A glutamate on one of the target's helices lay at the heart of this site, with a tyrosine-bearing loop and an aspartate-rich loop nearby. The target was a TPM domain-containing protein from Spirochaetales, possibly a single domain of it, and the binder was a 115-residue nanobody. Every structure here was computed, and every verdict on binding is a prediction from a modelled interface rather than a measurement.

Target sequence: MKKSLTLRILLGLIISLGRIFQIASLEVPPLSGYVNDNARLLSSSESSQIENYLAAVENSSGAQIVLLTIPSLEGDSLESFSIRVAEKWALGQSDRDDGILLLVAFI

Starting nanobody: EVQLVESGGGLVQTGDSLRLSCAASGSIGEIYRMAWFRQAPGKQRELVARVNFRGVPFYADFAKVRFTISRDTAKQTVYLQMSSLRPEDTAVYYCAVIAEGNKYWGQGTQVTVSS

Backbone model:
């Protein structure tokens, strides 16, 4: 009985700790280019075309437009995650505040 | 700790060229953008040019024809080649680096263009 109760308390603590870790905010992926297709929505050809287009937009207008796709928000809020991405990737910290994040996220 | 060291400034005559350099030292992380700004006495600091981690530049209108920005990723260094200098280009030129959500400024280098 004492071993069974101790095991149940330990299992409860492990499950509770596991839930706490699972609630942690979604980590911002590294910036790899104008197109960061982590959800694999784009072919290589589509990704290259968008990459070239967004580079041309920055070259001509100064607007930095970055696409991020992720397969799941993993329970994080879209607003909170997008703000953290923009902060880590320094979008909007330019001399002209002309950074734009295009975020596609699935639940 | 991160340090930015500008060099290449000085006193030149109208029509001359100068090449500014800025080297980033220390553990700065991934560099997303490097830029040159300038500030003339009594004026606001203004962008001259920037270049991002993909090598894509952007120039202020006054710089598009006469100035060229470039970077050496291996040396963590950004350059500004200035040609056909004019007295209105006289300013303190500042290097700026944006890396992993941080913006770093150099101490500045004086460029003076006499008539």
């Amino acid at each position: 009985m004492k071993k069974s109760l101790t095991l149940r308390i330990l299992l409860g603590l492990i499950i509770s700790l596991g839930r706490i870790f699972q609630i942690a905010s979604l980590e911002v992926p590294p910036l790899s280019g104008y197109v960061n297709d982590n959800a694999r929505l784009l072919s290589s050809s589509e990704s290259s075309q968008i990459e070239n287009y967004l580079a041309a937009v920055e070259n001509s207008s100064g607007a930095q437009i970055v696409l991020l796709t992720i397969p799941s928000l993993e329970g994080d809020s879209l607003e909170s995650f997008s703000i953290r991405v923009a902060e880590k990737w320094a979008l909007g910290q330019s001399d002209r505040d002309d950074g734009i994040l295009l975020l596609v996220a699935f639940i | 700790e991160v340090q930015l060291v500008e060099s290449g400034g000085g006193l030149v005559q109208t029509g001359d060229s100068l090449r500014l350099s800025c080297a980033a030292s220390g553990s700065i992380g991934e560099i997303y953008r490097m830029a040159w700004f300038r500030q003339a006495p009594g004026k606001q600091r203004e962008l001259v040019a920037r270049v991002n981690f993909r090598g894509v530049p952007f120039y202020a209108d006054f710089a598009k024809v006469r100035f060229t920005i470039s970077r050496d990723t291996a040396k963590q260094t950004v350059y500004l080649q200035m040609s056909s200098l004019r007295p209105e280009d006289t300013a303190v030129y500042y290097c700026a680096v944006i890396a992993e959500g941080n913006k770093y400024w150099g101490q500045g280098t004086q460029v003076t263009v006499s008539s």

Numbering runs sequentially along each chain and follows no antibody scheme. Each mutant changed the binder, starting from the best design so far.

## Mutant 1: positions 57 and 102

The mutant with P to T at position 57 and N to D at position 102 was predicted to bind more strongly than the starting design. In CDR2, T57 kept proline's backbone hydrogen bond to target N59. In CDR3, D102 lost a faint touch on target Q93, and binder F58 also left target R96. These contacts did not explain the gain, and neither change could be credited alone. Both were carried forward.

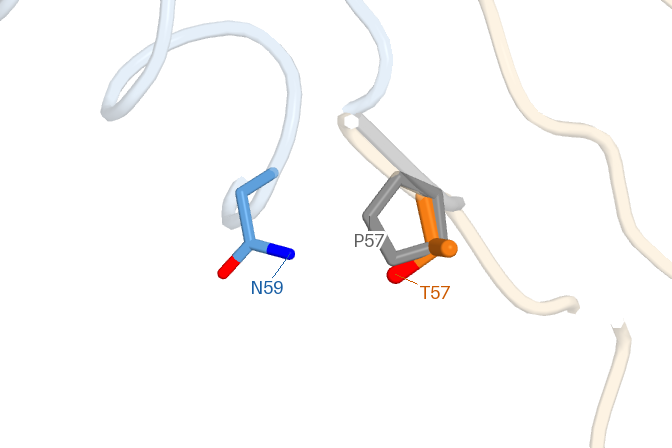
P to T at position 57 beside target N59, with the old side chain gray, the new one orange and target residues blue. In every panel, a dashed line is a polar contact in that particular model; the text follows the consensus of the predictions, so the two can differ.

## Mutant 2: position 30

Relative to the best design so far, E to R at position 30 made a poorer predicted binder. Neither side chain at this CDR1 position held steady contact with the target. The pose shifted, however, and binder Y32 left target W89 while binder F53 traded target L31 and S32 for Y34. The charge reversal presumably acted indirectly.

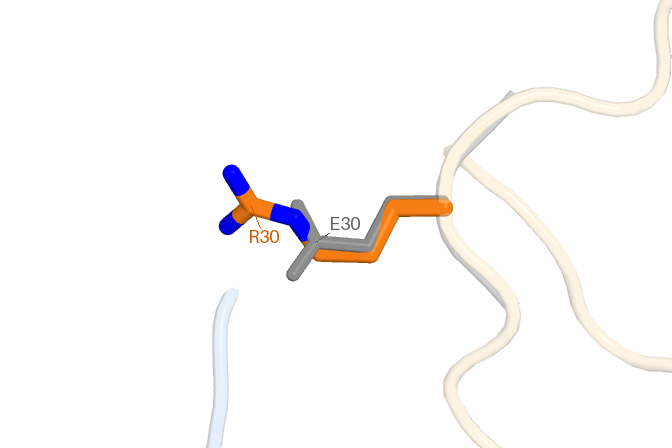
E to R at position 30, with the old binder laid onto the new pose and no target residue close enough to draw.

## Mutant 3: position 53

With F to H at position 53, the modelled interaction lost strength. This CDR2 phenylalanine had lain across target L31, S32 and G33, whereas histidine reached only G33. The pose moved, and binder Y32 came off target W89. A smaller, more polar ring probably covered this loop less well.

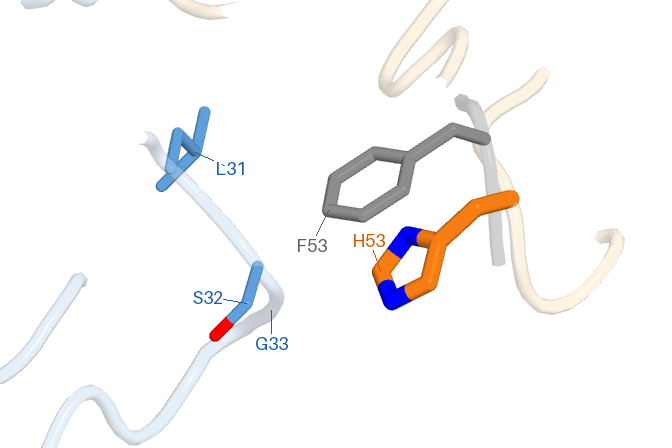
F to H at position 53, with target L31, S32 and G33.

## Mutant 4: position 50

Under R to L at position 50, predicted affinity fell sharply. The CDR2 arginine had formed salt bridges with target E58 and D97, hydrogen-bonded to the G62 backbone and rested against Q64. Leucine offers neither charge nor side-chain hydrogen bonds, a likely mismatch for this acidic patch, although the mutant gave no reliable pose to inspect.

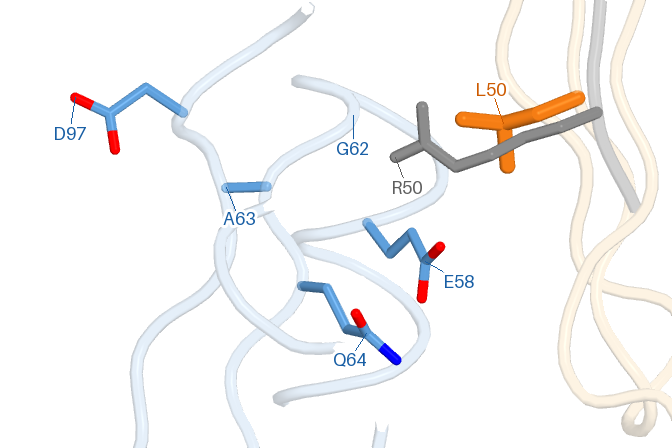
R to L at position 50, with target E58, G62, Q64 and D97.

## Mutant 5: position 99

The modelled complex suggested that A to R at position 99 loosened binding. The CDR3 alanine had no steady partner, and arginine only grazed target A90. The pose shifted, taking binder Y32 off target L31 and W89 and binder F53 off L31. Contacts gained elsewhere apparently did not compensate.

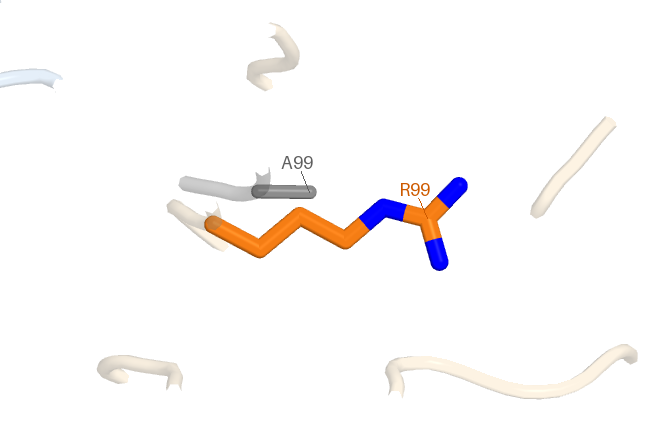
A to R at position 99, with no target residue close enough to draw.

## Mutant 6: positions 57 and 58

The mutant with T to Q at position 57 and F to E at position 58 was expected to bind far more weakly. Binder T57 had made the backbone hydrogen bond to target N59, and binder F58 had covered target S61 and G62. No trustworthy pose emerged. Adding negative charge near an acidic surface may have hurt, but the two changes could not be separated.

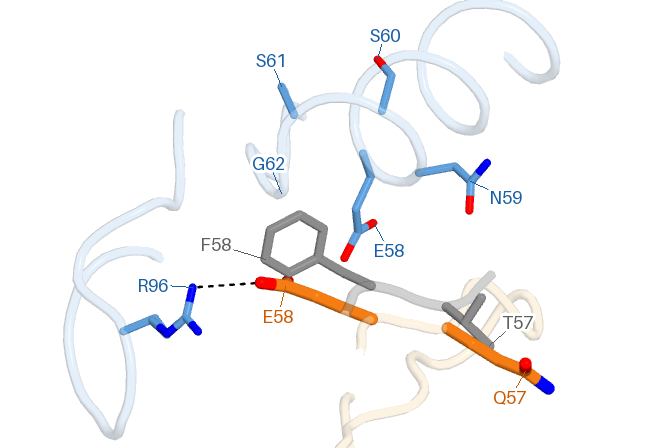
T to Q at position 57 and F to E at position 58, with target N59, S61 and G62.

## Mutant 7: position 56

Compared with the best design so far, V to M at position 56 made a much poorer predicted binder. The CDR2 valine had nestled among target Y34, A55, E58 and N59. Methionine lost E58, and neighbouring binder T57 lost its backbone hydrogen bond to N59. The longer side chain probably propped the loop away from the helix.

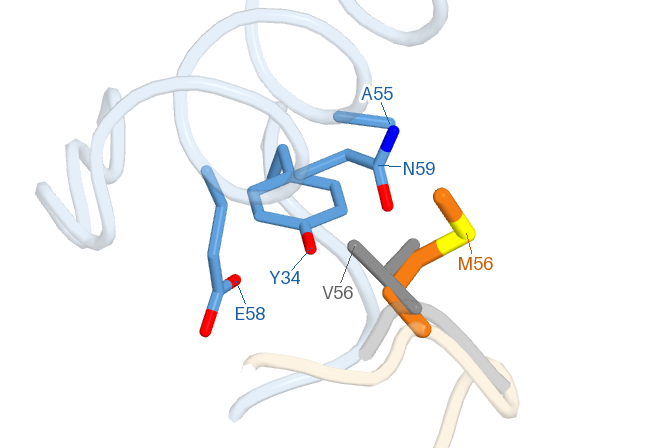
V to M at position 56, with target Y34, A55, E58 and N59.

## Mutant 8: position 52

With N to M at position 52, the computed interaction weakened greatly. The CDR2 asparagine had hydrogen-bonded to target Y34 and E58, while methionine merely leaned on target E58 and Q64. Nonpolar packing seemed a poor substitute for an amide that could satisfy both polar groups.

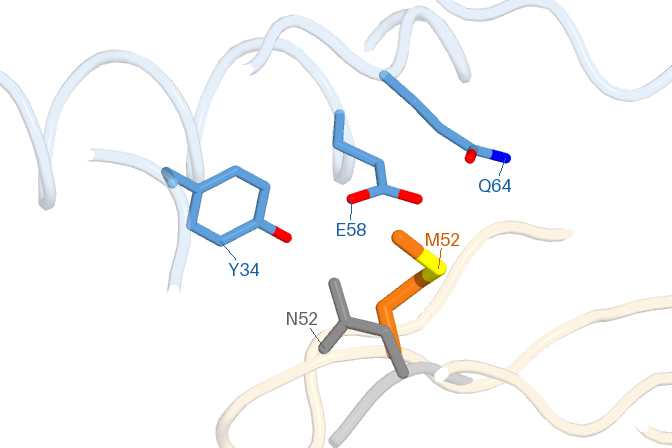
N to M at position 52, with target Y34, E58 and Q64.

## Mutant 9: position 50

Under R to M at position 50, predicted affinity dropped steeply, and the model found no dependable pose. Methionine is long and flexible like arginine, but cannot form its salt bridges to target E58 and D97. Together with the leucine result, this suggested that the charged, hydrogen-bonding tip mattered more than bulk.

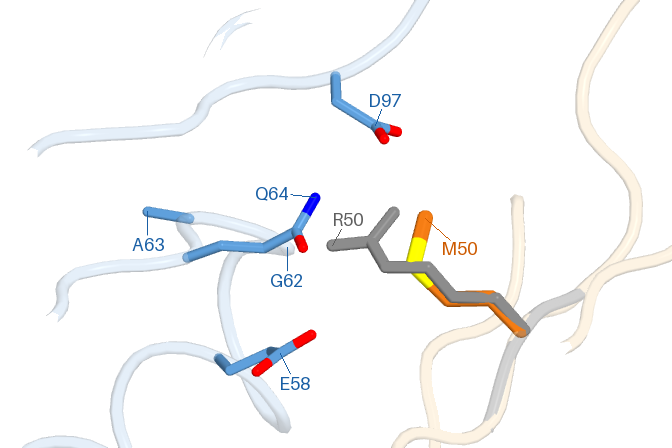
R to M at position 50, laid onto the earlier design's pose, with target E58, G62, Q64 and D97.

## Mutant 10: position 53

The model suggested that F to I at position 53 loosened binding. Isoleucine only brushed target L31, giving up phenylalanine's spread over S32 and G33, though binder R54 picked up G33. Since histidine also fared worse, the position seemed to need a surface both broad and hydrophobic.

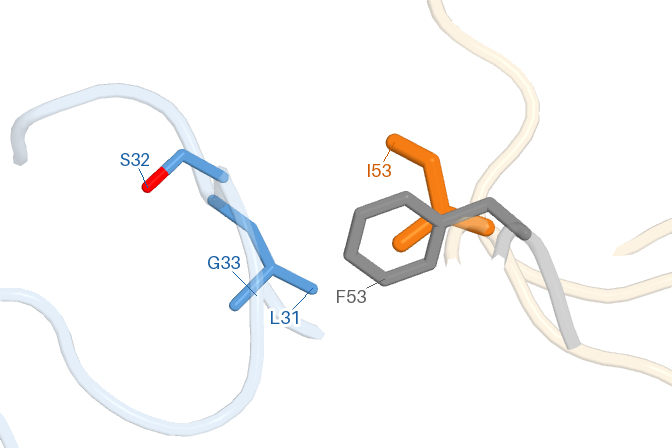
F to I at position 53, with target L31, S32 and G33.

## Mutant 11: positions 57 and 101

The mutant with T to I at position 57 and G to E at position 101 was predicted to bind about as well as the best design so far. Backbone hydrogen bonds from these positions to target N59 and K88, respectively, were lost. In the shifted pose, binder Y32 and R33 bonded to the backbones of target L31 and W89, and binder R50 gained a salt bridge to target D98, perhaps balancing the losses. Neither change was kept.

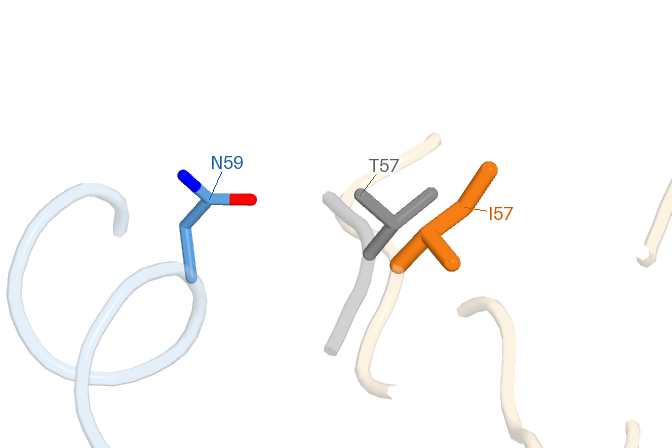
T to I at position 57, with target N59.

## Mutant 12: position 58

Against the best design so far, F to T at position 58 made a poorer predicted binder. The CDR2 ring had rested on target S61 and G62, whereas threonine only skimmed target E58 and G62. The pose shifted, and binder Y32 lost target W89. Small residues leave backbone exposed, and a flat ring probably covered it better.

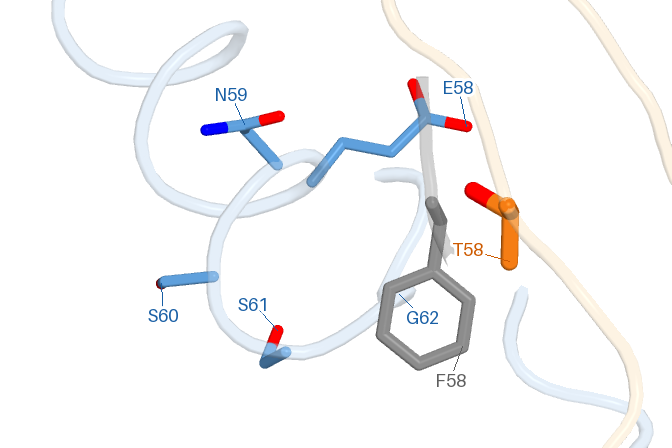
F to T at position 58, with target E58, S61 and G62.

## Mutant 13: positions 52 and 54

With N to Q at position 52 and R to K at position 54, the modelled interaction lost strength. Glutamine kept the hydrogen bond to target Y34 but not the one to E58. Lysine bonded to the backbone of target S32, abandoning arginine's packing on Y34 and salt bridge to E51. Both changes preserved chemistry while altering reach, and either could have been responsible.

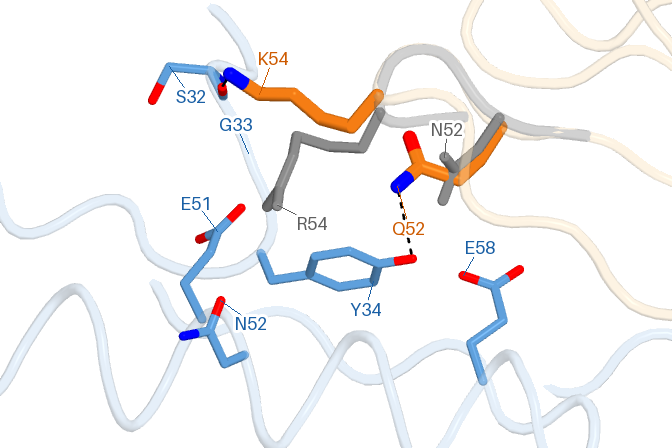
N to Q at position 52 and R to K at position 54, with target S32, Y34, E51 and E58.

## Mutant 14: positions 33 and 56

Under R to M at position 33 and V to D at position 56, predicted affinity plunged, leaving no credible pose. The CDR1 arginine had hydrogen-bonded to target Q64 and the A90 backbone and paired with target D97. Methionine could do none of this, and aspartate would put negative charge where valine had touched target E58. Either might have accounted for the loss.

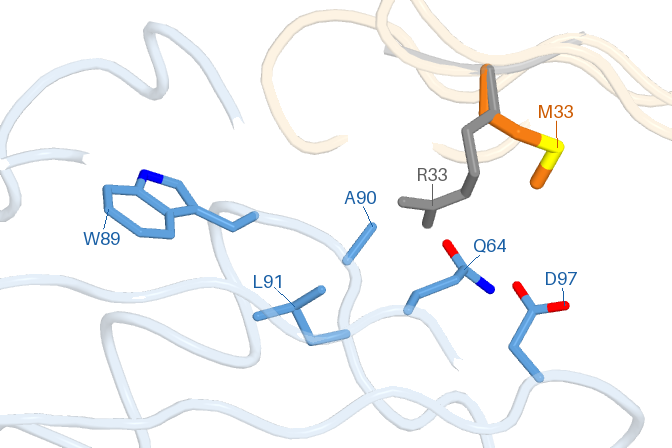
R to M at position 33, laid onto the earlier design's pose, with target Q64, A90 and D97.

## Mutant 15: positions 54 and 100

The modelled complex suggested that R to F at position 54 with E to D at position 100 loosened binding. Binder F54 spread over target L31 through Y34, but the salt bridge to target E51 vanished and binder F53 lost target S32 and G33. The two rings may have competed for one loop. The shorter D100 also lost a light touch on target K88, so the cause remained uncertain.

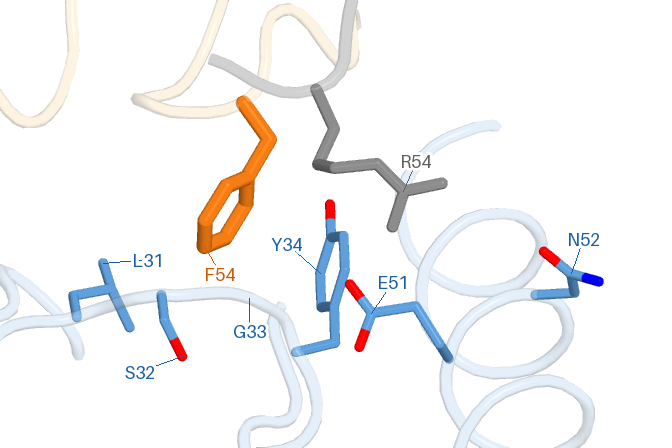
R to F at position 54, with target L31, S32, G33, Y34 and E51.

## Mutant 16: position 98

The mutant with I to G at position 98 was predicted to bind more strongly than the best design so far. Both residues at this CDR3 position only grazed target A90. However, binder K103 now packed against A90, binder R33 bonded to the backbone of target W89, and binder R50 paired with target D98. Removing bulk may have let these neighbours settle, though the last two contacts had also appeared in mutants that did not improve. The change was kept.

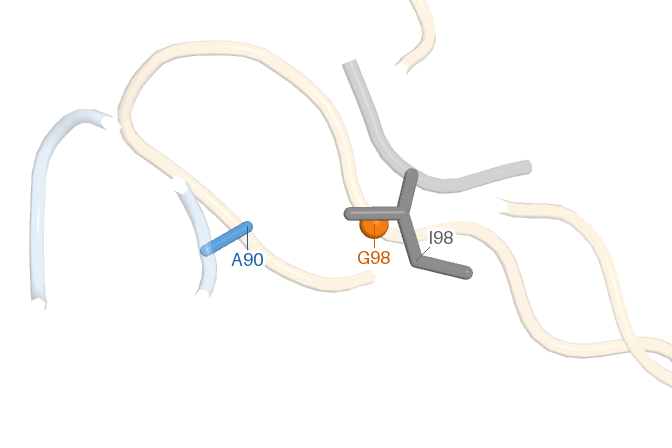
I to G at position 98, with target A90.

## What the target wants

The best design overall carried P to T at position 57, I to G at position 98 and N to D at position 102. It was predicted to bind far better than the start, with a confidently modelled interface.

Final nanobody: EVQLVESGGGLVQTGDSLRLSCAASGSIGEIYRMAWFRQAPGKQRELVARVNFRGVTFYADFAKVRFTISRDTAKQTVYLQMSSLRPEDTAVYYCAVGAEGDKYWGQGTQVTVSS

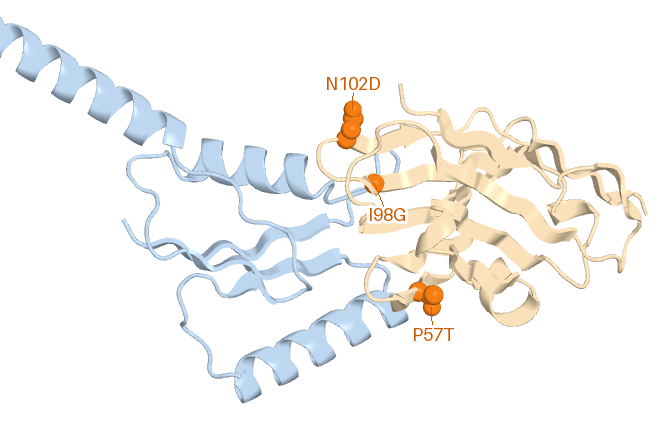
The final complex, with the target pale blue, the binder pale orange and side chains that differ from the start as orange spheres.

The predictions favored a CDR2 combining precise polar contacts with close packing. That meant arginine at position 50 for target E58 and the nearby aspartates, asparagine at 52 for target Y34 and E58, and compact valine at 56 against the helix. Phenylalanines at 53 and 58 suited the target's shallow serine and glycine stretches. Binder R33, facing target Q64, and R54, facing target E51, also looked worth keeping, though they were changed only in pairs. In CDR3, glycine was preferred to isoleucine at 98.

The models argued against nonpolar replacements at 50 or 52, a longer side chain at 56, smaller ones at 53 or 58, and arginine at 30 or 99, where it accompanied a shifted pose that pulled binder Y32 off target W89.